The starting design was a 63-residue minibinder whose two helices both lay against the target, a Fusobacterium competence protein (possibly just one domain of it).

Starting design: NADVDILIARLNAKIESLNFQISAEKASSSPDPAFIRFLQDFLMDVESDRSRAERRKARLAAQ

Target: MKKIILLLGIFSLFSLDMYSAPDFSNNEYKVIMSSQNMKDEKEELMDINKVSEQEMLARKVSKSYVSKIIEYREITGGFDRLEDMKRIKGIGDATYQKLSKVFKIGSEPNKKMLNINSADDMTLKYYGFSKKEIKRIQKYLDRNDRITDNIEFQKLVKKKTYEELKDLINYNGGKR

On the binder's first helix, L7 rested on target S118 and D120, while K14 and E25 formed salt bridges with target E71 and K63. On the second, F35, F38 and F42 covered the target helix running from K63 to E71. Further along, binder D45, R52 and R59 paired with target K89, D121 and D142, and binder R56 hydrogen-bonded to the backbone of target N117. All structures and effects described here were computed at a predicted interface, not measured.

With I6→K/L7→E/R52→Y, the design was far less likely to bind, by the model. No reliable pose emerged, so only the old contacts offer clues. Binder I6 had touched target G174, and the other two changes put an acid near target D120 and removed the positive partner of target D121, a plausible mismatch with this acidic patch.

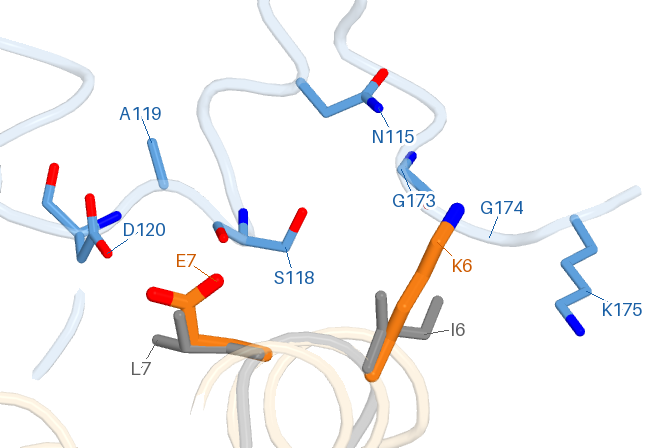
L7→E and I6→K on the earlier pose near target S118, D120 and G174, with old side chains gray, new ones orange and target residues blue. In every panel, a dashed line is a polar contact in that particular model; the discussion ignores those that don't recur across predictions.

R10→S/F35→Y/F38→M left the predicted chance of binding about the same, and the start remained the working design. The short serine lost the hydrogen bond to the backbone of target S118. Tyrosine still lay on target K63 and S64, and methionine on S64 and K68, suggesting some freedom in how this helix is covered.

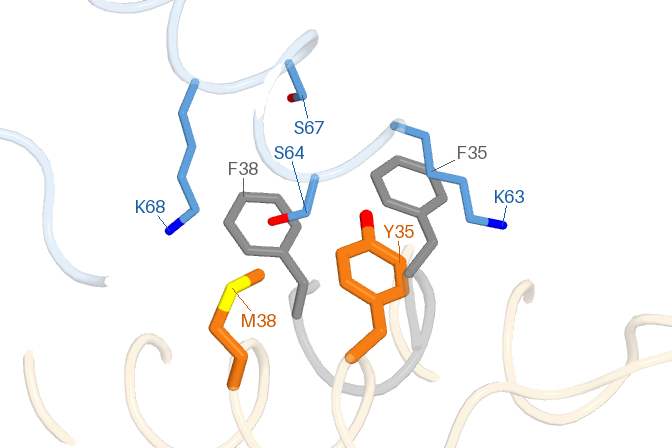
F38→M and F35→Y beside target K63, S64, S67 and K68.

N1→Y/K14→Q/R59→M made binding much less likely in the model and left the pose uncertain. Binder N1 had hydrogen-bonded to the backbone of target D145. The other changes neutralized the partners of target E71 and D142, so lost charge pairing may have contributed.

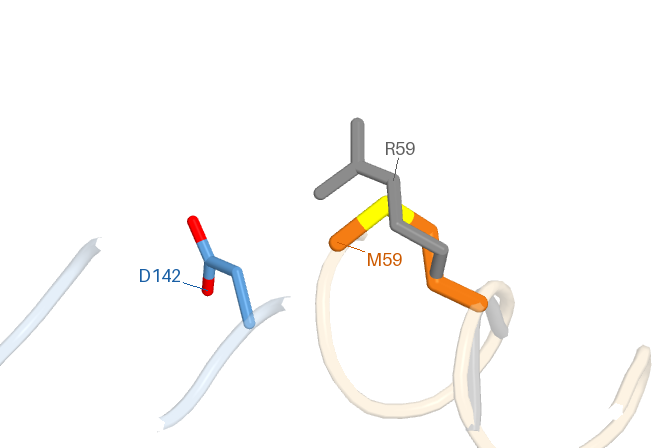
R59→M on the earlier pose, beside target D142.

The model also rated K14→L/F38→M/D49→T far less likely to bind, with no dependable pose. Threonine removed an acid that had sat near target D120 and D121, but leucine could not replace the salt bridge to target E71. Since M38 had been tolerated before, suspicion fell on binder positions 14 and 49.

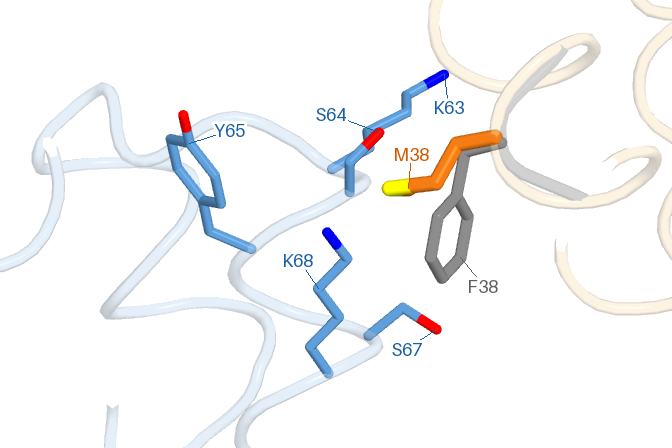
F38→M on the earlier pose, near target S64, S67 and K68.

L7→H/D32→H/A34→P gave a design much less likely to bind, by the model. Binder H7 hydrogen-bonded to the backbone of target S118, but the pose moved and binder R10 lost its own bond there. H32 touched target Y19, while P34 had no stable contact and may have strained the second helix.

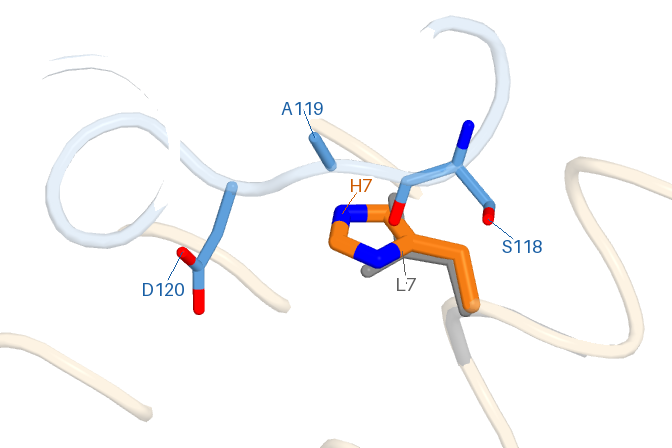
L7→H near target S118, A119 and D120, with the old binder laid onto the new pose.

After D45→E/R56→K/Q63→Y, predicted binding was far less likely and the binder could not be placed with confidence. Binder Q63 had only grazed the target. The other changes preserved charge, so the reach of D45 toward target K89, or the shape of arginine against target N117 and L141, may have mattered.

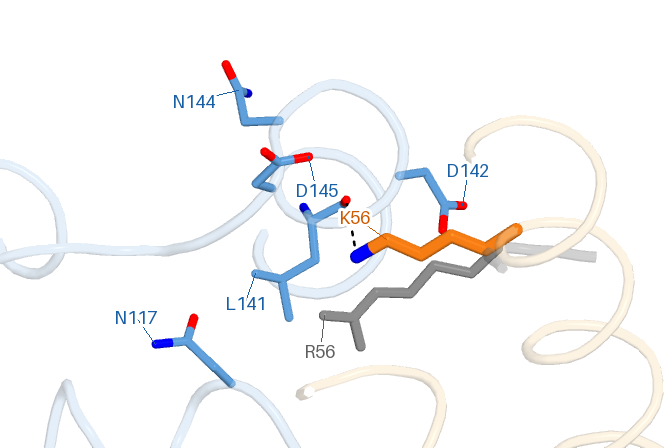
R56→K beside target N117, L141, D142 and D145.

N1→S/R10→K/F38→M was more likely to bind, by the model, and became the working design. Binder S1 hydrogen-bonded to target D145 itself, where asparagine had reached its backbone. K10 kept the bond to target S118, M38 lay on target S64 and K68, and binder D3 gained a bond to the backbone of target G174. No single change could be credited.

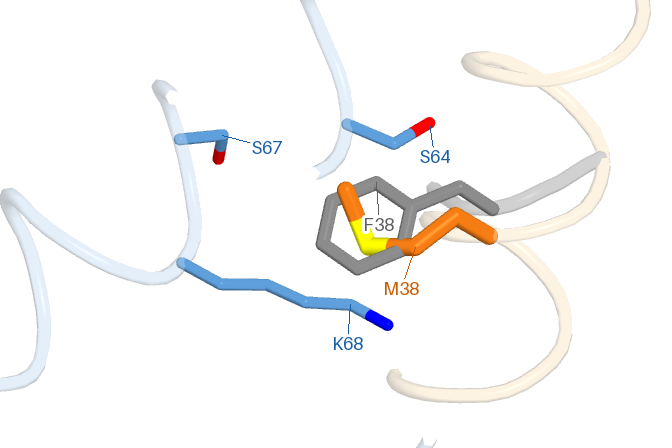
F38→M against target S64, S67 and K68.

Against this new working design, D3→S/F35→T/R52→K was less likely to bind in the model. Serine lost the salt bridge to target R146, threonine reached only target S64, and lysine scarcely met target D121. The pose shifted, drawing binder R56 from target N117 and D145 toward Q138 and D142. The smaller side chains seemed to anchor it less well.

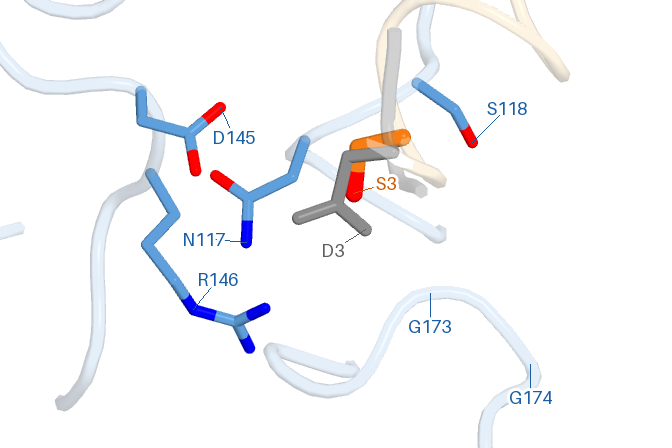
D3→S near target N117, D145, R146 and G174.

K10→S/F35→D/F42→K was about as likely to bind, by the model, and was not kept. Binder positions 10, 35 and 38 lost most or all of their contacts. However, K42 traded packing for a salt bridge with target E71, and binder K14 switched to target D120, which may have compensated.

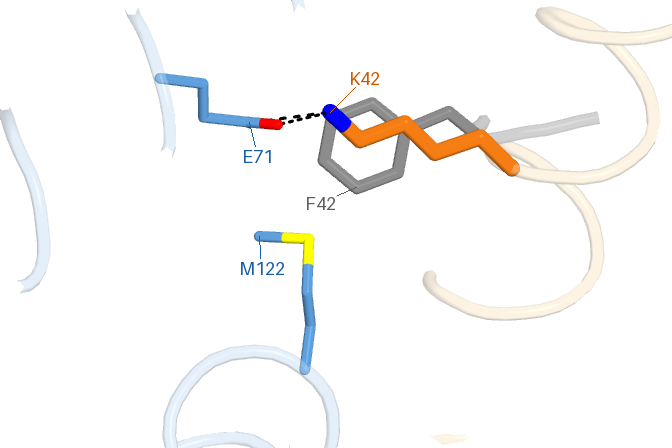
F42→K beside target E71 and M122.

A2→L/K14→S/R56→Y sharply lowered the modelled likelihood of binding and produced no trustworthy pose. Binder A2 had been marginal, but K14 had paired with target E71, and R56 had bonded to target N117 and D145 while lying on L141 and D142. Neither replacement carried the positive charge that suited those acids.

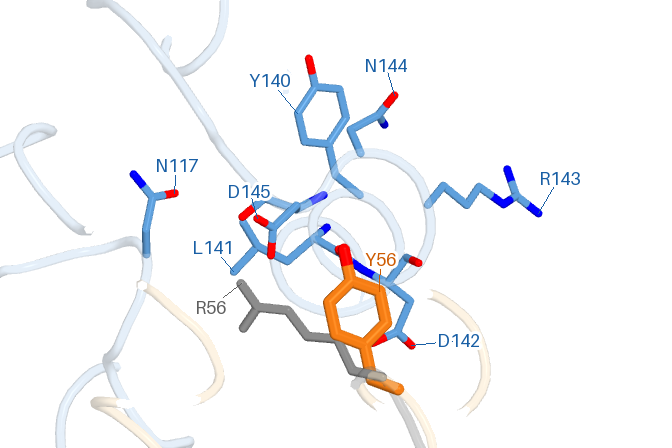
R56→Y on the earlier pose, near target N117, L141, D142 and D145.

With L7→Y/R59→V/Q63→R, the model again found binding far less likely and settled on no pose. Tyrosine may have been too bulky for leucine's place on target S118 and D120, and valine too short to reach target D142. Binder position 63 had made little contact.

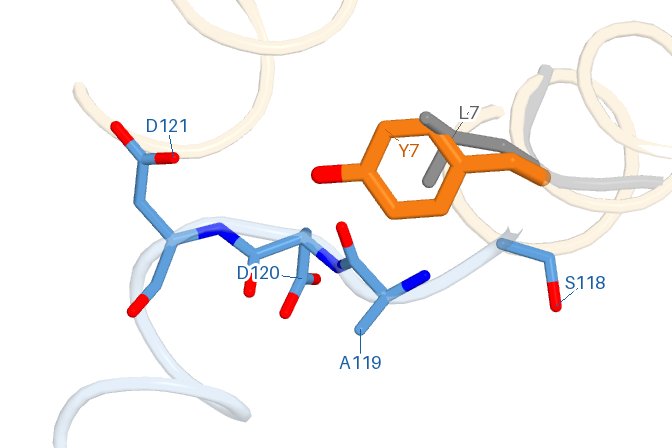
L7→Y on the earlier pose, near target S118, A119 and D120.

D32→R/A34→N/Q63→E was predicted to be less likely to bind. Binder N34 and E63 made little or no contact, but R32 brought a positive charge up to target K63, which lost its salt bridge with binder E25. Binder R52 also left target D121 for D142, and R56 lost its bond to target N117. Repulsion at the loop may have unsettled the wider fit.

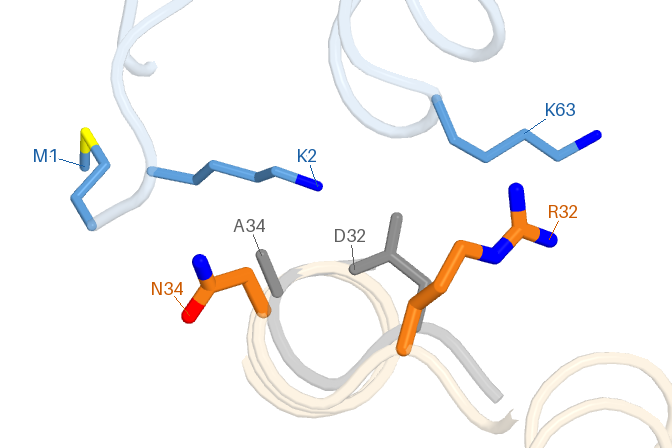
D32→R and A34→N near target M1, K2 and K63.

S30→N/V46→A/S51→A made the design more likely to bind, by the model, and all three changes were carried forward. Binder N30 only brushed target K63 and neither alanine held a contact, so direct interactions did not explain the gain. Alanine favors helices and may have steadied the second one. Elsewhere, binder K14 moved from target E71 to pair with D120 and lie on M122.

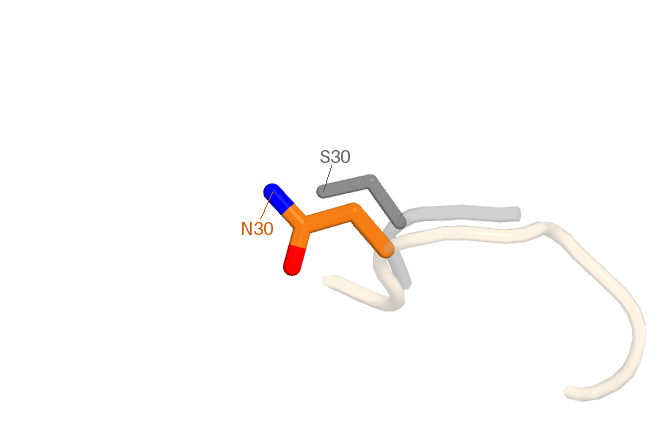
S30→N, with no target residue close enough to be drawn.

S1→H/L11→P/D41→G left binding much less likely in the model. Histidine lost the hydrogen bond to target D145, and proline lost leucine's contact with target D120. Proline and glycine both tend to destabilize helices, which may explain why the pose shifted and binder D3, L7 and K14 shed contacts.

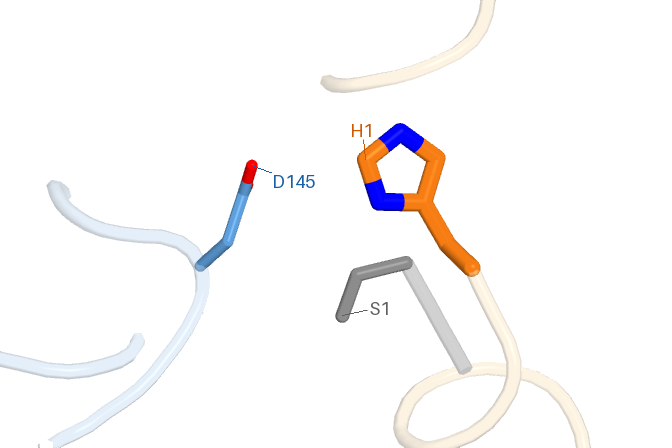
S1→H near target D145.

The design with L7→Y/D45→W/R56→V was also far less likely to bind, by the model, and lacked a convincing pose. It put a larger ring near target S118 and D120, removed the acid paired with target K89, and gave up arginine's bonds to target N117 and D145. Any of these could have been responsible.

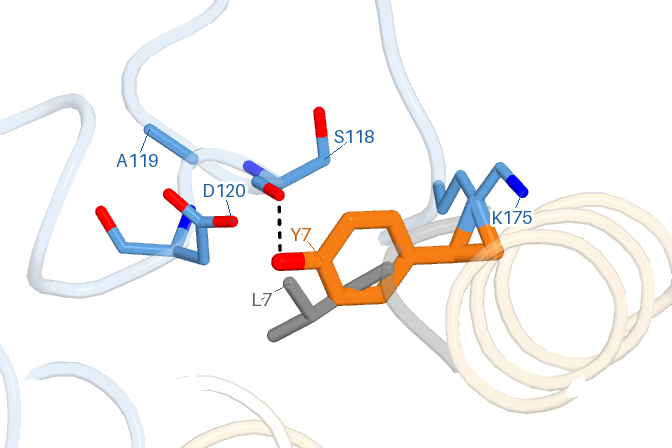
L7→Y near target S118, A119 and D120.

For D3→N/L7→K/K14→V, the modelled chance of binding fell steeply. Binder K7 gained a hydrogen bond to target Q138, but N3 lost the salt bridge to target R146, and V14 no longer held target D120 or M122. In the shifted pose, binder K10 and R56 lost their bonds to the target backbone, and the new contacts apparently did not make up for this.

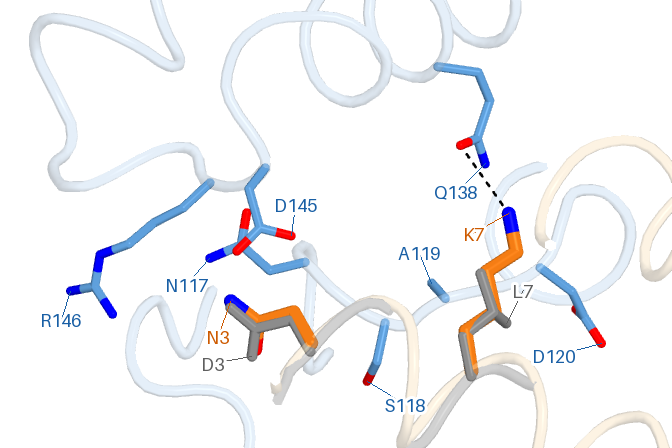
D3→N and L7→K near target N117, D120, Q138 and R146, with the old binder laid onto the new pose.

M38→Q/R56→F/L60→Y was much less likely to bind, by the model, and its placement was unresolved. Binder M38 had rested on target S64 and K68, and L60 on target D145. Phenylalanine could supply neither the charge nor the hydrogen bonds of R56, a plausible cause of the drop.

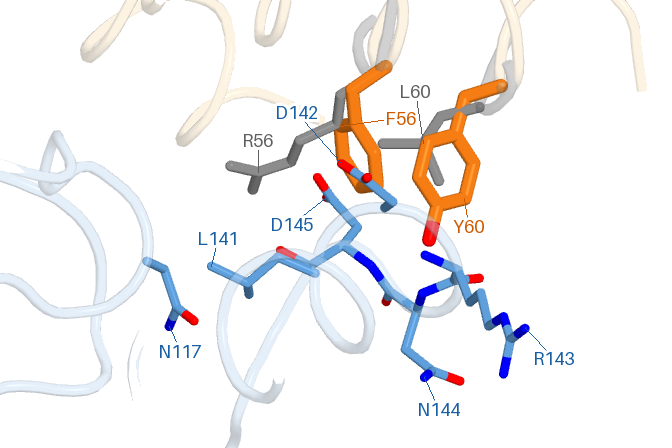
R56→F and L60→Y on the earlier pose, near target N117, L141, D142 and D145.

The best design overall carried N1→S/R10→K/S30→N/F38→M/V46→A/S51→A. It had a confidently predicted interface and was more likely to bind than the start, by the model.

Final design: SADVDILIAKLNAKIESLNFQISAEKASSNPDPAFIRMLQDFLMDAESDRARAERRKARLAAQ

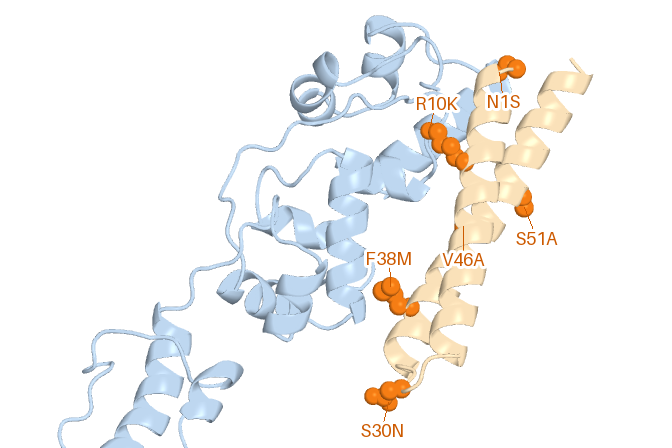
The final complex, with the target pale blue, the binder pale orange and side chains that differ from the start as orange spheres.

The predictions favored three binder residues most consistently: a compact, nonpolar L7 on target S118 and D120, a positive K14 within reach of target D120 or E71, and R56 bonding to target N117 and D145. Every design that replaced one of them fared far worse, even with lysine at 56, although other changes always came along. More tentatively, they favored keeping binder acids D3, E25 and D45 opposite target R146, K89's neighborhood excepted for E25, which paired with K63 while D45 took K89, and keeping binder R52 and R59 opposite target D121 and D142.

Binder positions 10, 35, 38 and 42 were more forgiving, though the best design kept a hydrogen-bond donor at 10 and large nonpolar side chains at the other three. The predictions argued against proline or glycine in the binder's helices, added positive charge beside target K63, and the removal of positive side chains facing the target's acidic patches.